# Mutating a nanobody against a sand fly Alba-like protein

The target is an Alba-like domain-containing protein from sand flies (Phlebotominae), named for a family of DNA/RNA-binding proteins. The site is a lysine-rich surface formed by a helix, a strand and nearby loops.

Target sequence, possibly one domain of the protein: MGKNKKRQRQEKVHKVEAKESQSCKESSSDGAPTMTVKSGTKVENVLKFSRKTLEEGKHRKIFWTGNGKAITRTISCAETLKRHFQLHQVTEISQESAQEGAGKVTYIPSIRILQSLDKIDPSTPG

Starting nanobody: QVQLQESGGGLVQPGSSLRLSCAASGFTFKNYSMHWVRQAPGKGPEWVSSIFPFGDSTNYATSVKGRFSISRDNPSKTLYLQMNSLRPEDSAVYYCAADQGFDDYVNLAELEYRGQGTQVTVSS

This is the structural model for those sequences.
Amino acid sequence: MGKNKKRQRQEKVHKVEAKESQSCKESSSDGAPTMTVKSGTKVENVLKFSRKTLEEGKHRKIFWTGNGKAITRTISCAETLKRHFQLHQVTEISQESAQEGAGKVTYIPSIRILQSLDKIDPSTPG
Amino acid sequence: QVQLQESGGGLVQPGSSLRLSCAASGFTFKNYSMHWVRQAPGKGPEWVSSIFPFGDSTNYATSVKGRFSISRDNPSKTLYLQMNSLRPEDSAVYYCAADQGFDDYVNLAELEYRGQGTQVTVSS
């Protein structure tokens, strides 16, 4: 029986140096969706959802987030969406801590991308 | 406050059908993928089925494919699981869960929200 074996591998980031960026970023508001991108994410479906969400008009912003090896796919999705809309964008790179057994802490690089149909004030940090 | 409240469980005989419901509140339901997860006594949690925000893609564990059907109604913020041809091994507490992912496979540790569960017991 083919159960979940195809997708059970987790890739670890073994030696990744992440550059810190300015941390002042606009927070999600009004219930705008956050697109969490993982290694198993169905790119066609997430892009379809994102396009229709912006076309519907109830949300003028969307956010993308991704960690570790998923960062590249996260960026690719956000760039693909820009081909369909004139989007203003702010990108934040950070690291998240995860506690492993025996009290060890691991740091994983993360990305958060805000895309907006409205112009973002250049004086806003980000 | 995010709430996921399951209902529709019960005690039934093998071969019977049940329909589970999950009422959601406190988050933007239409932006979330929804999932059913079950846990039998003394066992770890088992993913059962998933449905994407638009309801346009569904996926099922091999053990339930062809017998169970997941659906959602975004206006009423309700998730459903139609369970047909129930077997004793389907007995478990069934949980409704949510995340903002679009994955073929769901890592249960990464689910954002989970309800309190509804008991399904199939006994001969």

All structures here are computed, and every binding outcome is inferred from them without any measurement. Residues are numbered sequentially along each chain, not by an antibody scheme. Each round mutates the baseline, the best binder so far, in its binding loops (CDRs).

## Round 1: Lys30Asp

Problem: What does reversing a charge in CDR1 with Lys30Asp do?

Solution: It is predicted to strengthen binding and joins the baseline. Binder Lys30 forms a salt bridge with target Glu56, whereas Asp30 pairs with target Lys58. The pose shifts, and binder Asn31 gains a hydrogen bond to target His59. An acid plausibly suits this basic surface better.

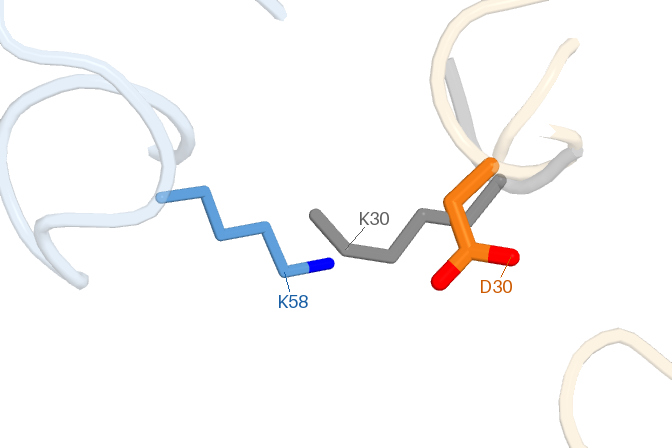
Lys30Asp beside target Lys58, with the old binder laid onto the new pose, the old side chain gray, the new one orange and the target blue. Throughout, dashed lines are the polar contacts of just the one model drawn; some don't hold up in repeat predictions, and the text doesn't count them.

## Round 2: Tyr113Arg

Problem: How does Tyr113Arg, at the end of CDR3, fare?

Solution: It brings a large predicted loss and is dropped. Binder Tyr113 has no lasting target contact, yet the variant cannot be placed reliably. The contacts do not explain this, though the tyrosine may support the loop's shape.

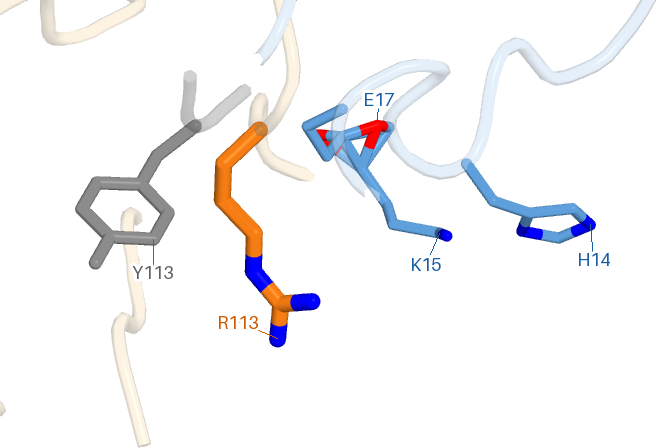
Tyr113Arg overlaid on the baseline pose, with target His14, Lys15 and Glu17.

## Round 3: Asp30Glu + Phe52Trp

Problem: What follows when Asp30Glu + Phe52Trp enlarges side chains in CDR1 and CDR2?

Solution: Predicted affinity decreases sharply, so the baseline stands. Binder Asp30 pairs with target Lys58, and binder Phe52 rests against target Lys42 and Asn45. The variant has no convincing fit. Either replacement may be too big despite its similar chemistry.

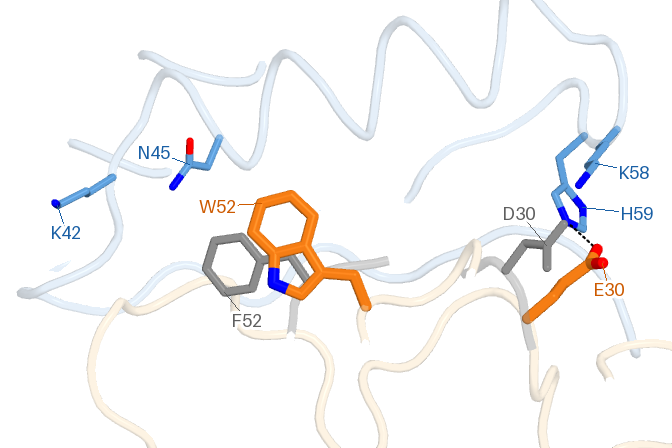
Asp30Glu + Phe52Trp with target Lys42, Asn45, Lys58 and His59.

## Round 4: Phe52Glu + Leu111Ile

Problem: What comes of Phe52Glu + Leu111Ile, an acid in CDR2 and a change of branching in CDR3?

Solution: The pair is predicted to bind far worse and is discarded. Binder Phe52 gives up the ring that lies against target Lys42 and Asn45, and the complex becomes uncertain. Binder Leu111 has no stable contact, making the lost ring the likelier cause, though it is not isolated.

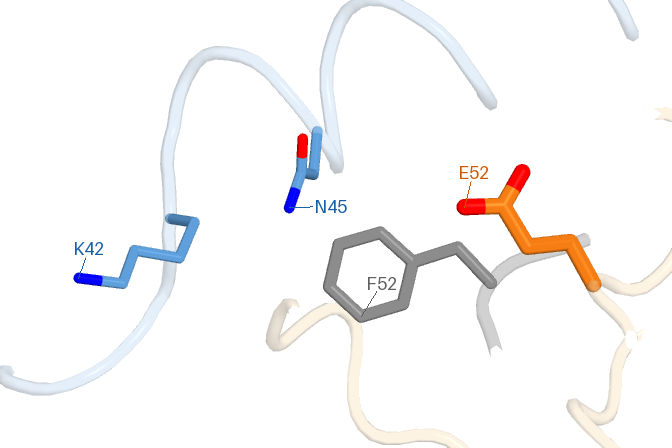
Phe52Glu with target Lys42 and Asn45.

## Round 5: Asn31Ser + Leu108Ser

Problem: How does Asn31Ser + Leu108Ser, placing serines in CDR1 and CDR3, compare?

Solution: It is predicted to weaken binding and is not kept. Binder Asn31 hydrogen-bonds to the target's Gly31 backbone and His59 while touching its Pro33 and Phe49. Ser31 only grazes that phenylalanine, and the pose shifts. Binder position 108 holds no lasting contact either way, so serine's shorter reach at 31 is the probable cause.

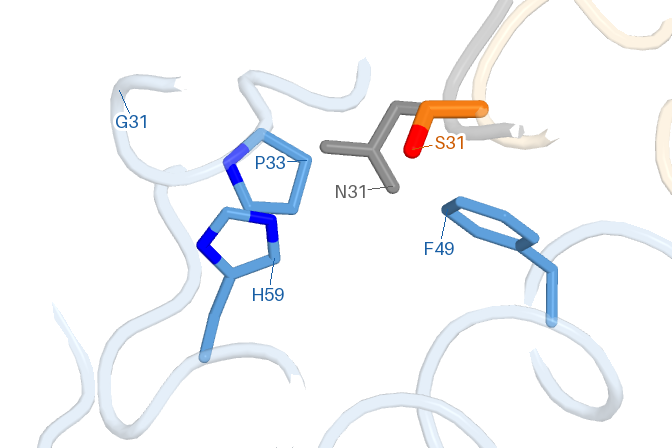
Asn31Ser with target Gly31, Pro33, Phe49 and His59.

## Round 6: Asn31Phe

Problem: What if Asn31Phe puts an aromatic ring in CDR1?

Solution: The variant is much less likely to bind, by the model, and the binder keeps Asn31. Phenylalanine's side chain cannot make the hydrogen bonds to target Gly31 and His59, and no dependable arrangement emerges. Its bulk may also crowd target Pro33 and Phe49.

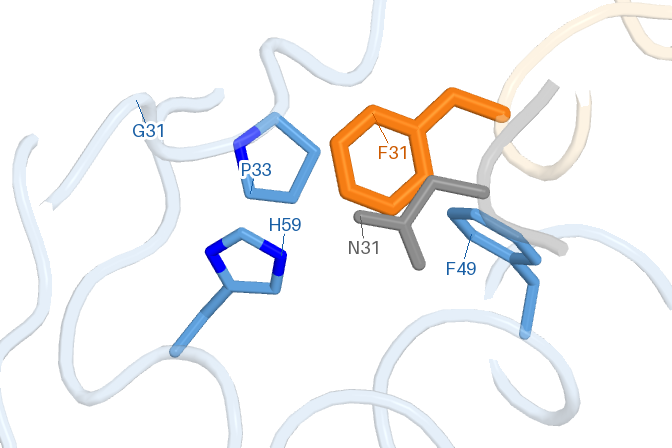
Asn31Phe among target Gly31, Pro33, Phe49 and His59.

## Round 7: Ser57Thr + Asp103Thr

Problem: How does Ser57Thr + Asp103Thr, placing threonines in CDR2 and CDR3, compare?

Solution: Predicted affinity increases, and both mutations enter the baseline. Binder Ser57 only brushes target Asn45, whereas Thr57 hydrogen-bonds to it, perhaps because branching orients the hydroxyl. Binder Thr103 stays against target Gly40 but gives up the aspartate's salt bridge to target Lys38 and hydrogen bond to target Thr41. Binder Phe102 also loses touch with target Met35. The new bond may outweigh these losses, but neither mutation can be credited alone.

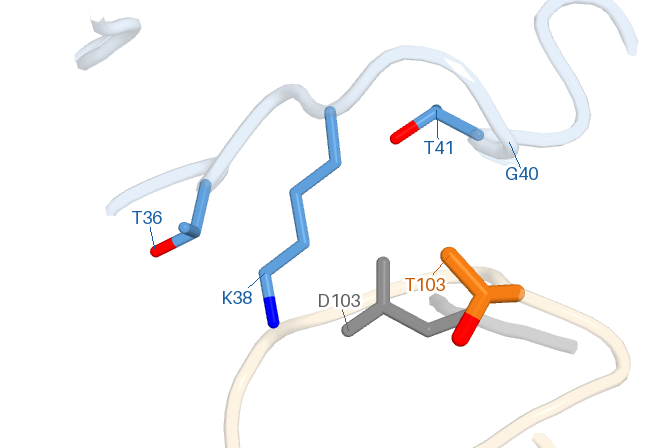
Asp103Thr with target Thr36, Lys38, Gly40 and Thr41.

## Round 8: Asn31Tyr + Thr103Asp

Problem: What happens when Asn31Tyr + Thr103Asp adds a ring to CDR1 and restores the CDR3 acid?

Solution: A large predicted loss leaves the baseline unchanged. The model cannot settle on a complex. Binder position 103, beside target Gly40, carries aspartate in earlier baselines, so suspicion falls on tyrosine, which probably cannot reproduce asparagine's bonds to target Gly31 and His59.

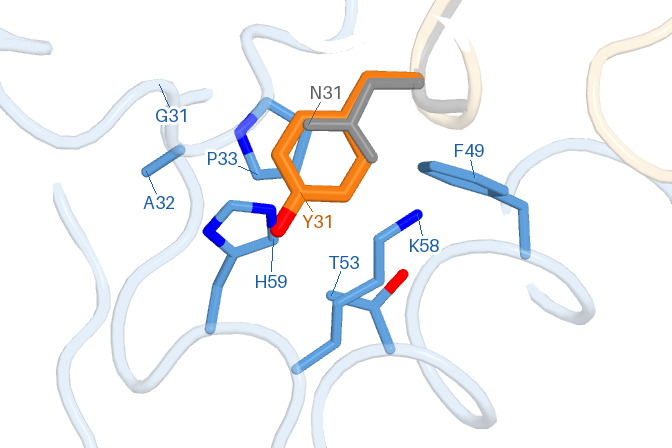
Asn31Tyr overlaid on the baseline pose, near target Gly31, Pro33, Phe49 and His59.

## Round 9: Thr103Ser

Problem: What does removing a methyl group from CDR3 with Thr103Ser do?

Solution: It is predicted to weaken binding greatly, and threonine stays. Binder Ser103 still touches target Gly40 and adds a hydrogen bond to its backbone, but the pose shifts. Binder Asp99 and Glu110 gain interactions with target Lys38, as does binder Gly101 with target Thr41. Meanwhile binder Asn31 loses target Phe49 and His59, and binder Phe52 loses target Lys42. The new polar contacts apparently do not repay what the other loops surrender.

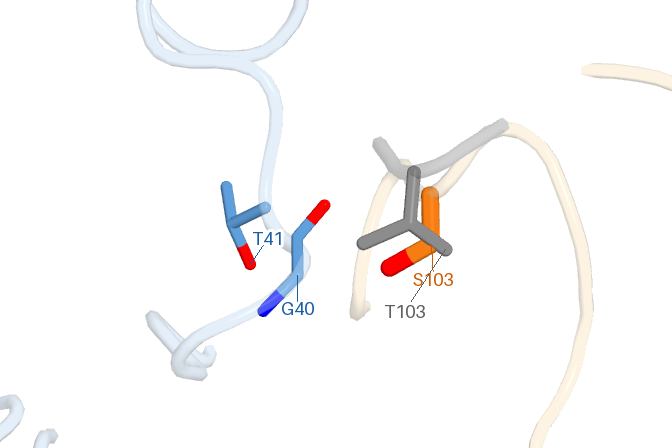
Thr103Ser with target Gly40 and Thr41.

## Round 10: Asp30Trp + Asp56Gln

Problem: What is the effect of Asp30Trp + Asp56Gln, which replaces acids in CDR1 and CDR2?

Solution: Predicted affinity decreases steeply, and neither is adopted. Binder Asp30 and Asp56 form salt bridges with target Lys58 and Lys48, respectively. Neutral replacements cannot, and the binder's placement becomes doubtful. Lost charge pairing is a reasonable explanation, though tryptophan's size may contribute.

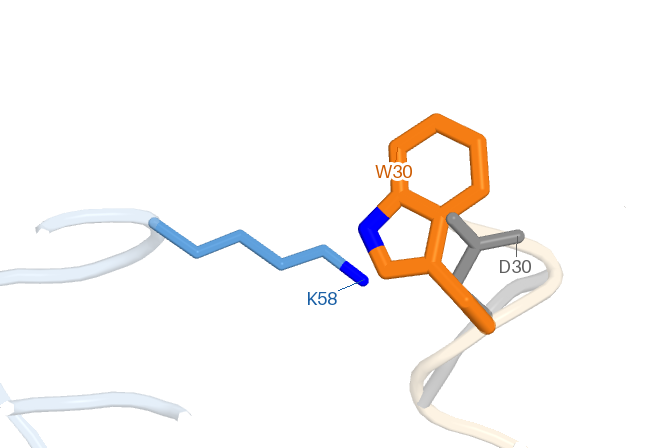
Asp30Trp overlaid on the baseline pose, beside target Lys58.

## Round 11: Asn31Thr + Phe102Asp

Problem: How does the design respond to Asn31Thr + Phe102Asp in CDR1 and CDR3?

Solution: It is predicted to bind far worse, so the baseline holds. Binder Phe102 nestles against target Asn45, Val46 and Phe49, with a main-chain hydrogen bond to target Lys42. The variant yields no trustworthy complex. Aspartate probably suits this largely hydrophobic patch poorly, while threonine may miss the partners of binder Asn31.

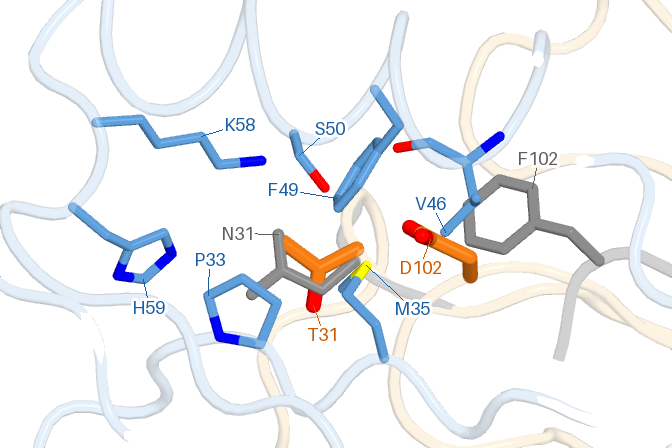
Asn31Thr + Phe102Asp overlaid on the baseline pose, with target Pro33, Met35, Val46, Phe49 and His59.

## Round 12: Pro53Ser + Asp56Gly

Problem: What results from giving CDR2 more flexible residues with Pro53Ser + Asp56Gly?

Solution: The predicted loss is large, and both are dropped. Binder Pro53 leans on target Phe49, and binder Asp56 pairs with target Lys48. Without them, the model finds no clear way to seat the nanobody. Lost contacts, a looser loop or both could be responsible.

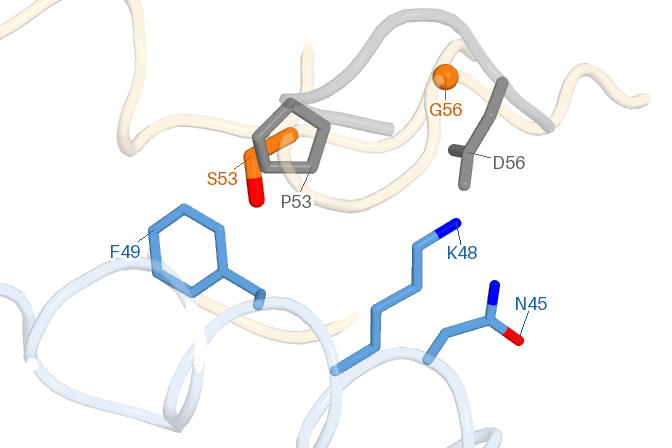
Pro53Ser + Asp56Gly overlaid on the baseline pose, with target Asn45, Lys48 and Phe49.

## Round 13: Phe102Trp

Problem: How does a larger aromatic in CDR3, Phe102Trp, fare?

Solution: By the model, it is far less likely to bind, and phenylalanine remains. The baseline's fit against target Asn45, Val46 and Phe49 gives way to an uncertain complex. Tryptophan is also hydrophobic, which suggests that size and shape matter here.

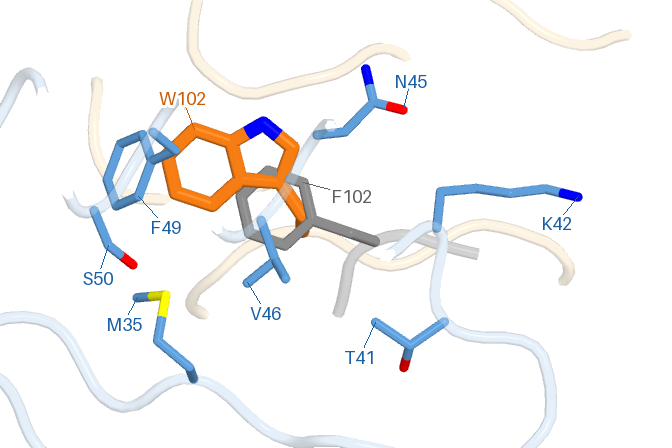
Phe102Trp overlaid on the baseline pose, with target Met35, Lys42, Asn45, Val46 and Phe49.

## Round 14: Asn31Tyr + Asp104Tyr

Problem: What do tyrosines in CDR1 and CDR3, Asn31Tyr + Asp104Tyr, bring?

Solution: They bring a large predicted loss and are set aside. Binder Asp104 lies against target Lys42 in a salt bridge that tyrosine cannot make. No reliable binding mode appears, but since a ring at binder position 31 already fares badly, the acid's own importance stays unclear.

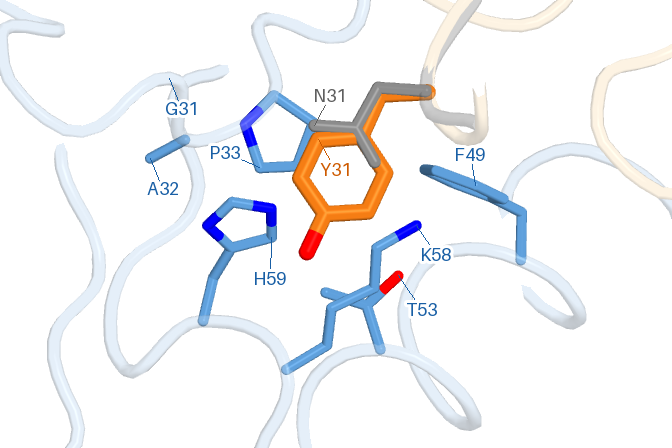
Asn31Tyr overlaid on the baseline pose, with target Gly31, Pro33, Phe49 and His59.

## Round 15: Gln100Val

Problem: What if Gln100Val makes a polar CDR3 position hydrophobic?

Solution: Predicted affinity decreases greatly, so glutamine is retained. Binder Gln100 rests on target Thr34, in the strand, and hydrogen-bonds to its backbone. Valine is shorter and has no polar side-chain group, which may be why the variant lacks a well-defined position.

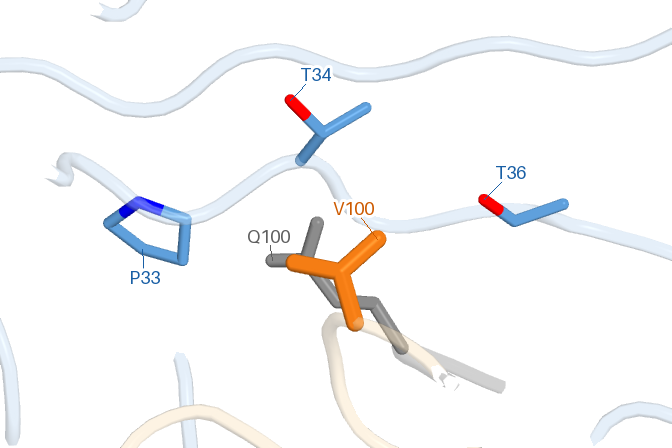
Gln100Val overlaid on the baseline pose, with target Pro33, Thr34 and Thr36.

## Round 16: Phe102Met

Problem: How does Phe102Met, a flexible hydrophobic side chain in CDR3, compare?

Solution: It is predicted to bind much worse and is rejected. With the ring gone from target Asn45, Val46 and Phe49, the model is unsure where the binder sits. Together with the tryptophan result, this suggests a preference for phenylalanine's particular shape.

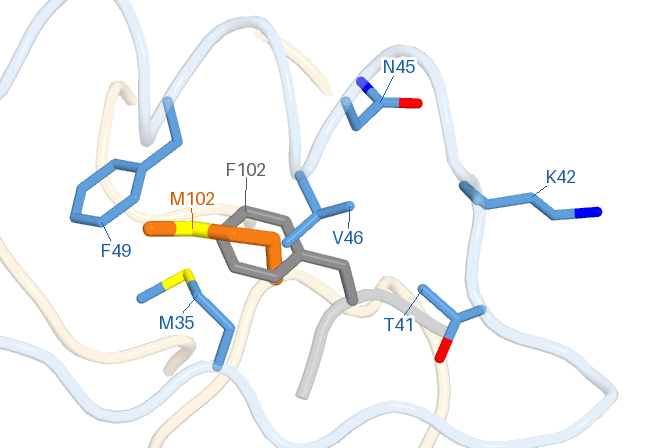
Phe102Met overlaid on the baseline pose, near target Met35, Lys42, Asn45, Val46 and Phe49.

## Round 17: Thr28Ile + Pro53Asn

Problem: What follows when Thr28Ile + Pro53Asn makes CDR1 less polar and CDR2 more so?

Solution: The pair is predicted to weaken binding severely, and the baseline stands. Binder Thr28 only skims target Gly31 and His59, while binder Pro53 sits against target Phe49. The variant's contacts cannot be assigned with confidence. Proline's removal is shared with round 12, which implicates it without isolating it.

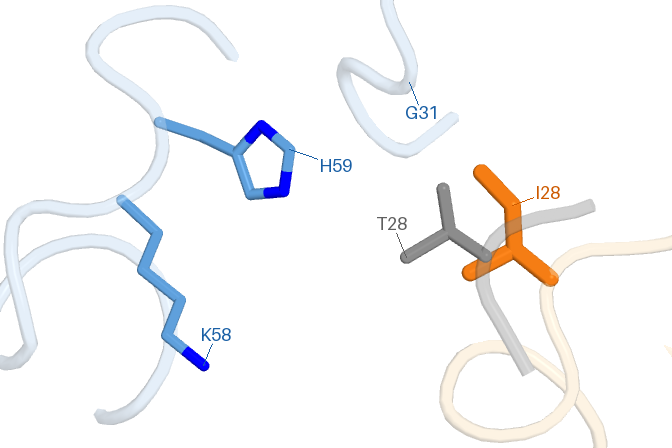
Thr28Ile with target Gly31, Lys58 and His59.

## Round 18: Gln100Asn

Problem: What does shortening a CDR3 amide with Gln100Asn do?

Solution: It gives a large predicted loss and is not carried forward. Binder Asn100 keeps the bond to the target's Thr34 backbone and adds hydrogen bonds to its Thr36, but no longer packs against Thr34. As the pose shifts, binder Asp99, Gly101 and Phe102 gain contacts with target Lys38, Thr41 and Met35, respectively. Binder Asn31, Phe54 and Thr57 lose theirs with target His59, Lys48 and Asn45. As in round 9, CDR3 seems to gain at the other loops' expense.

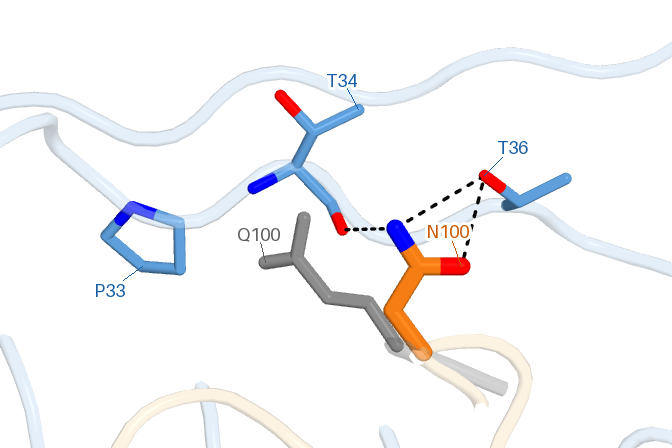
Gln100Asn with target Pro33, Thr34 and Thr36.

## The final design and what this target wants

The best design is that of round 7, carrying Lys30Asp + Ser57Thr + Asp103Thr. It is predicted to bind far better than the start, with moderate confidence in its modelled interface.

Final sequence: QVQLQESGGGLVQPGSSLRLSCAASGFTFDNYSMHWVRQAPGKGPEWVSSIFPFGDTTNYATSVKGRFSISRDNPSKTLYLQMNSLRPEDSAVYYCAADQGFTDYVNLAELEYRGQGTQVTVSS

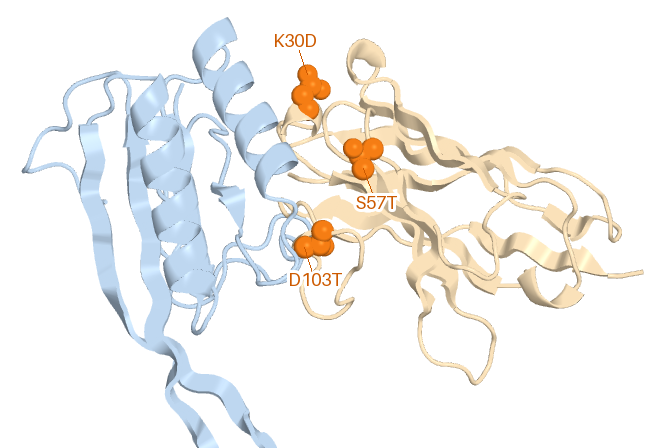
The final complex, with the target pale blue, the binder pale orange and the side chains that differ from the start as orange spheres.

The predictions favor a binder that covers the target helix around Phe49 with closely fitting hydrophobic side chains: binder Phe52, Pro53, Phe54 and Phe102. The evidence is clearest at 102, where neither tryptophan nor methionine substitutes. Around this core, binder Asp30, Asp56, Asp104 and Glu110 meet target Lys58, Lys48, Lys42 and Lys38, respectively, although only the acid at 30 is tested alone.

They also favor polar side chains of a particular reach: binder Asn31 for target Gly31 and His59, binder Gln100 for target Thr34, and binder Thr57 and Thr103 beside target Asn45 and Gly40. In the binder, they argue against rings at 31, shorter side chains at 100, serine at 103, arginine at 113 and, less certainly, removing Pro53. Extra CDR3 contacts bring no predicted gain when CDR1 and CDR2 lose theirs in exchange.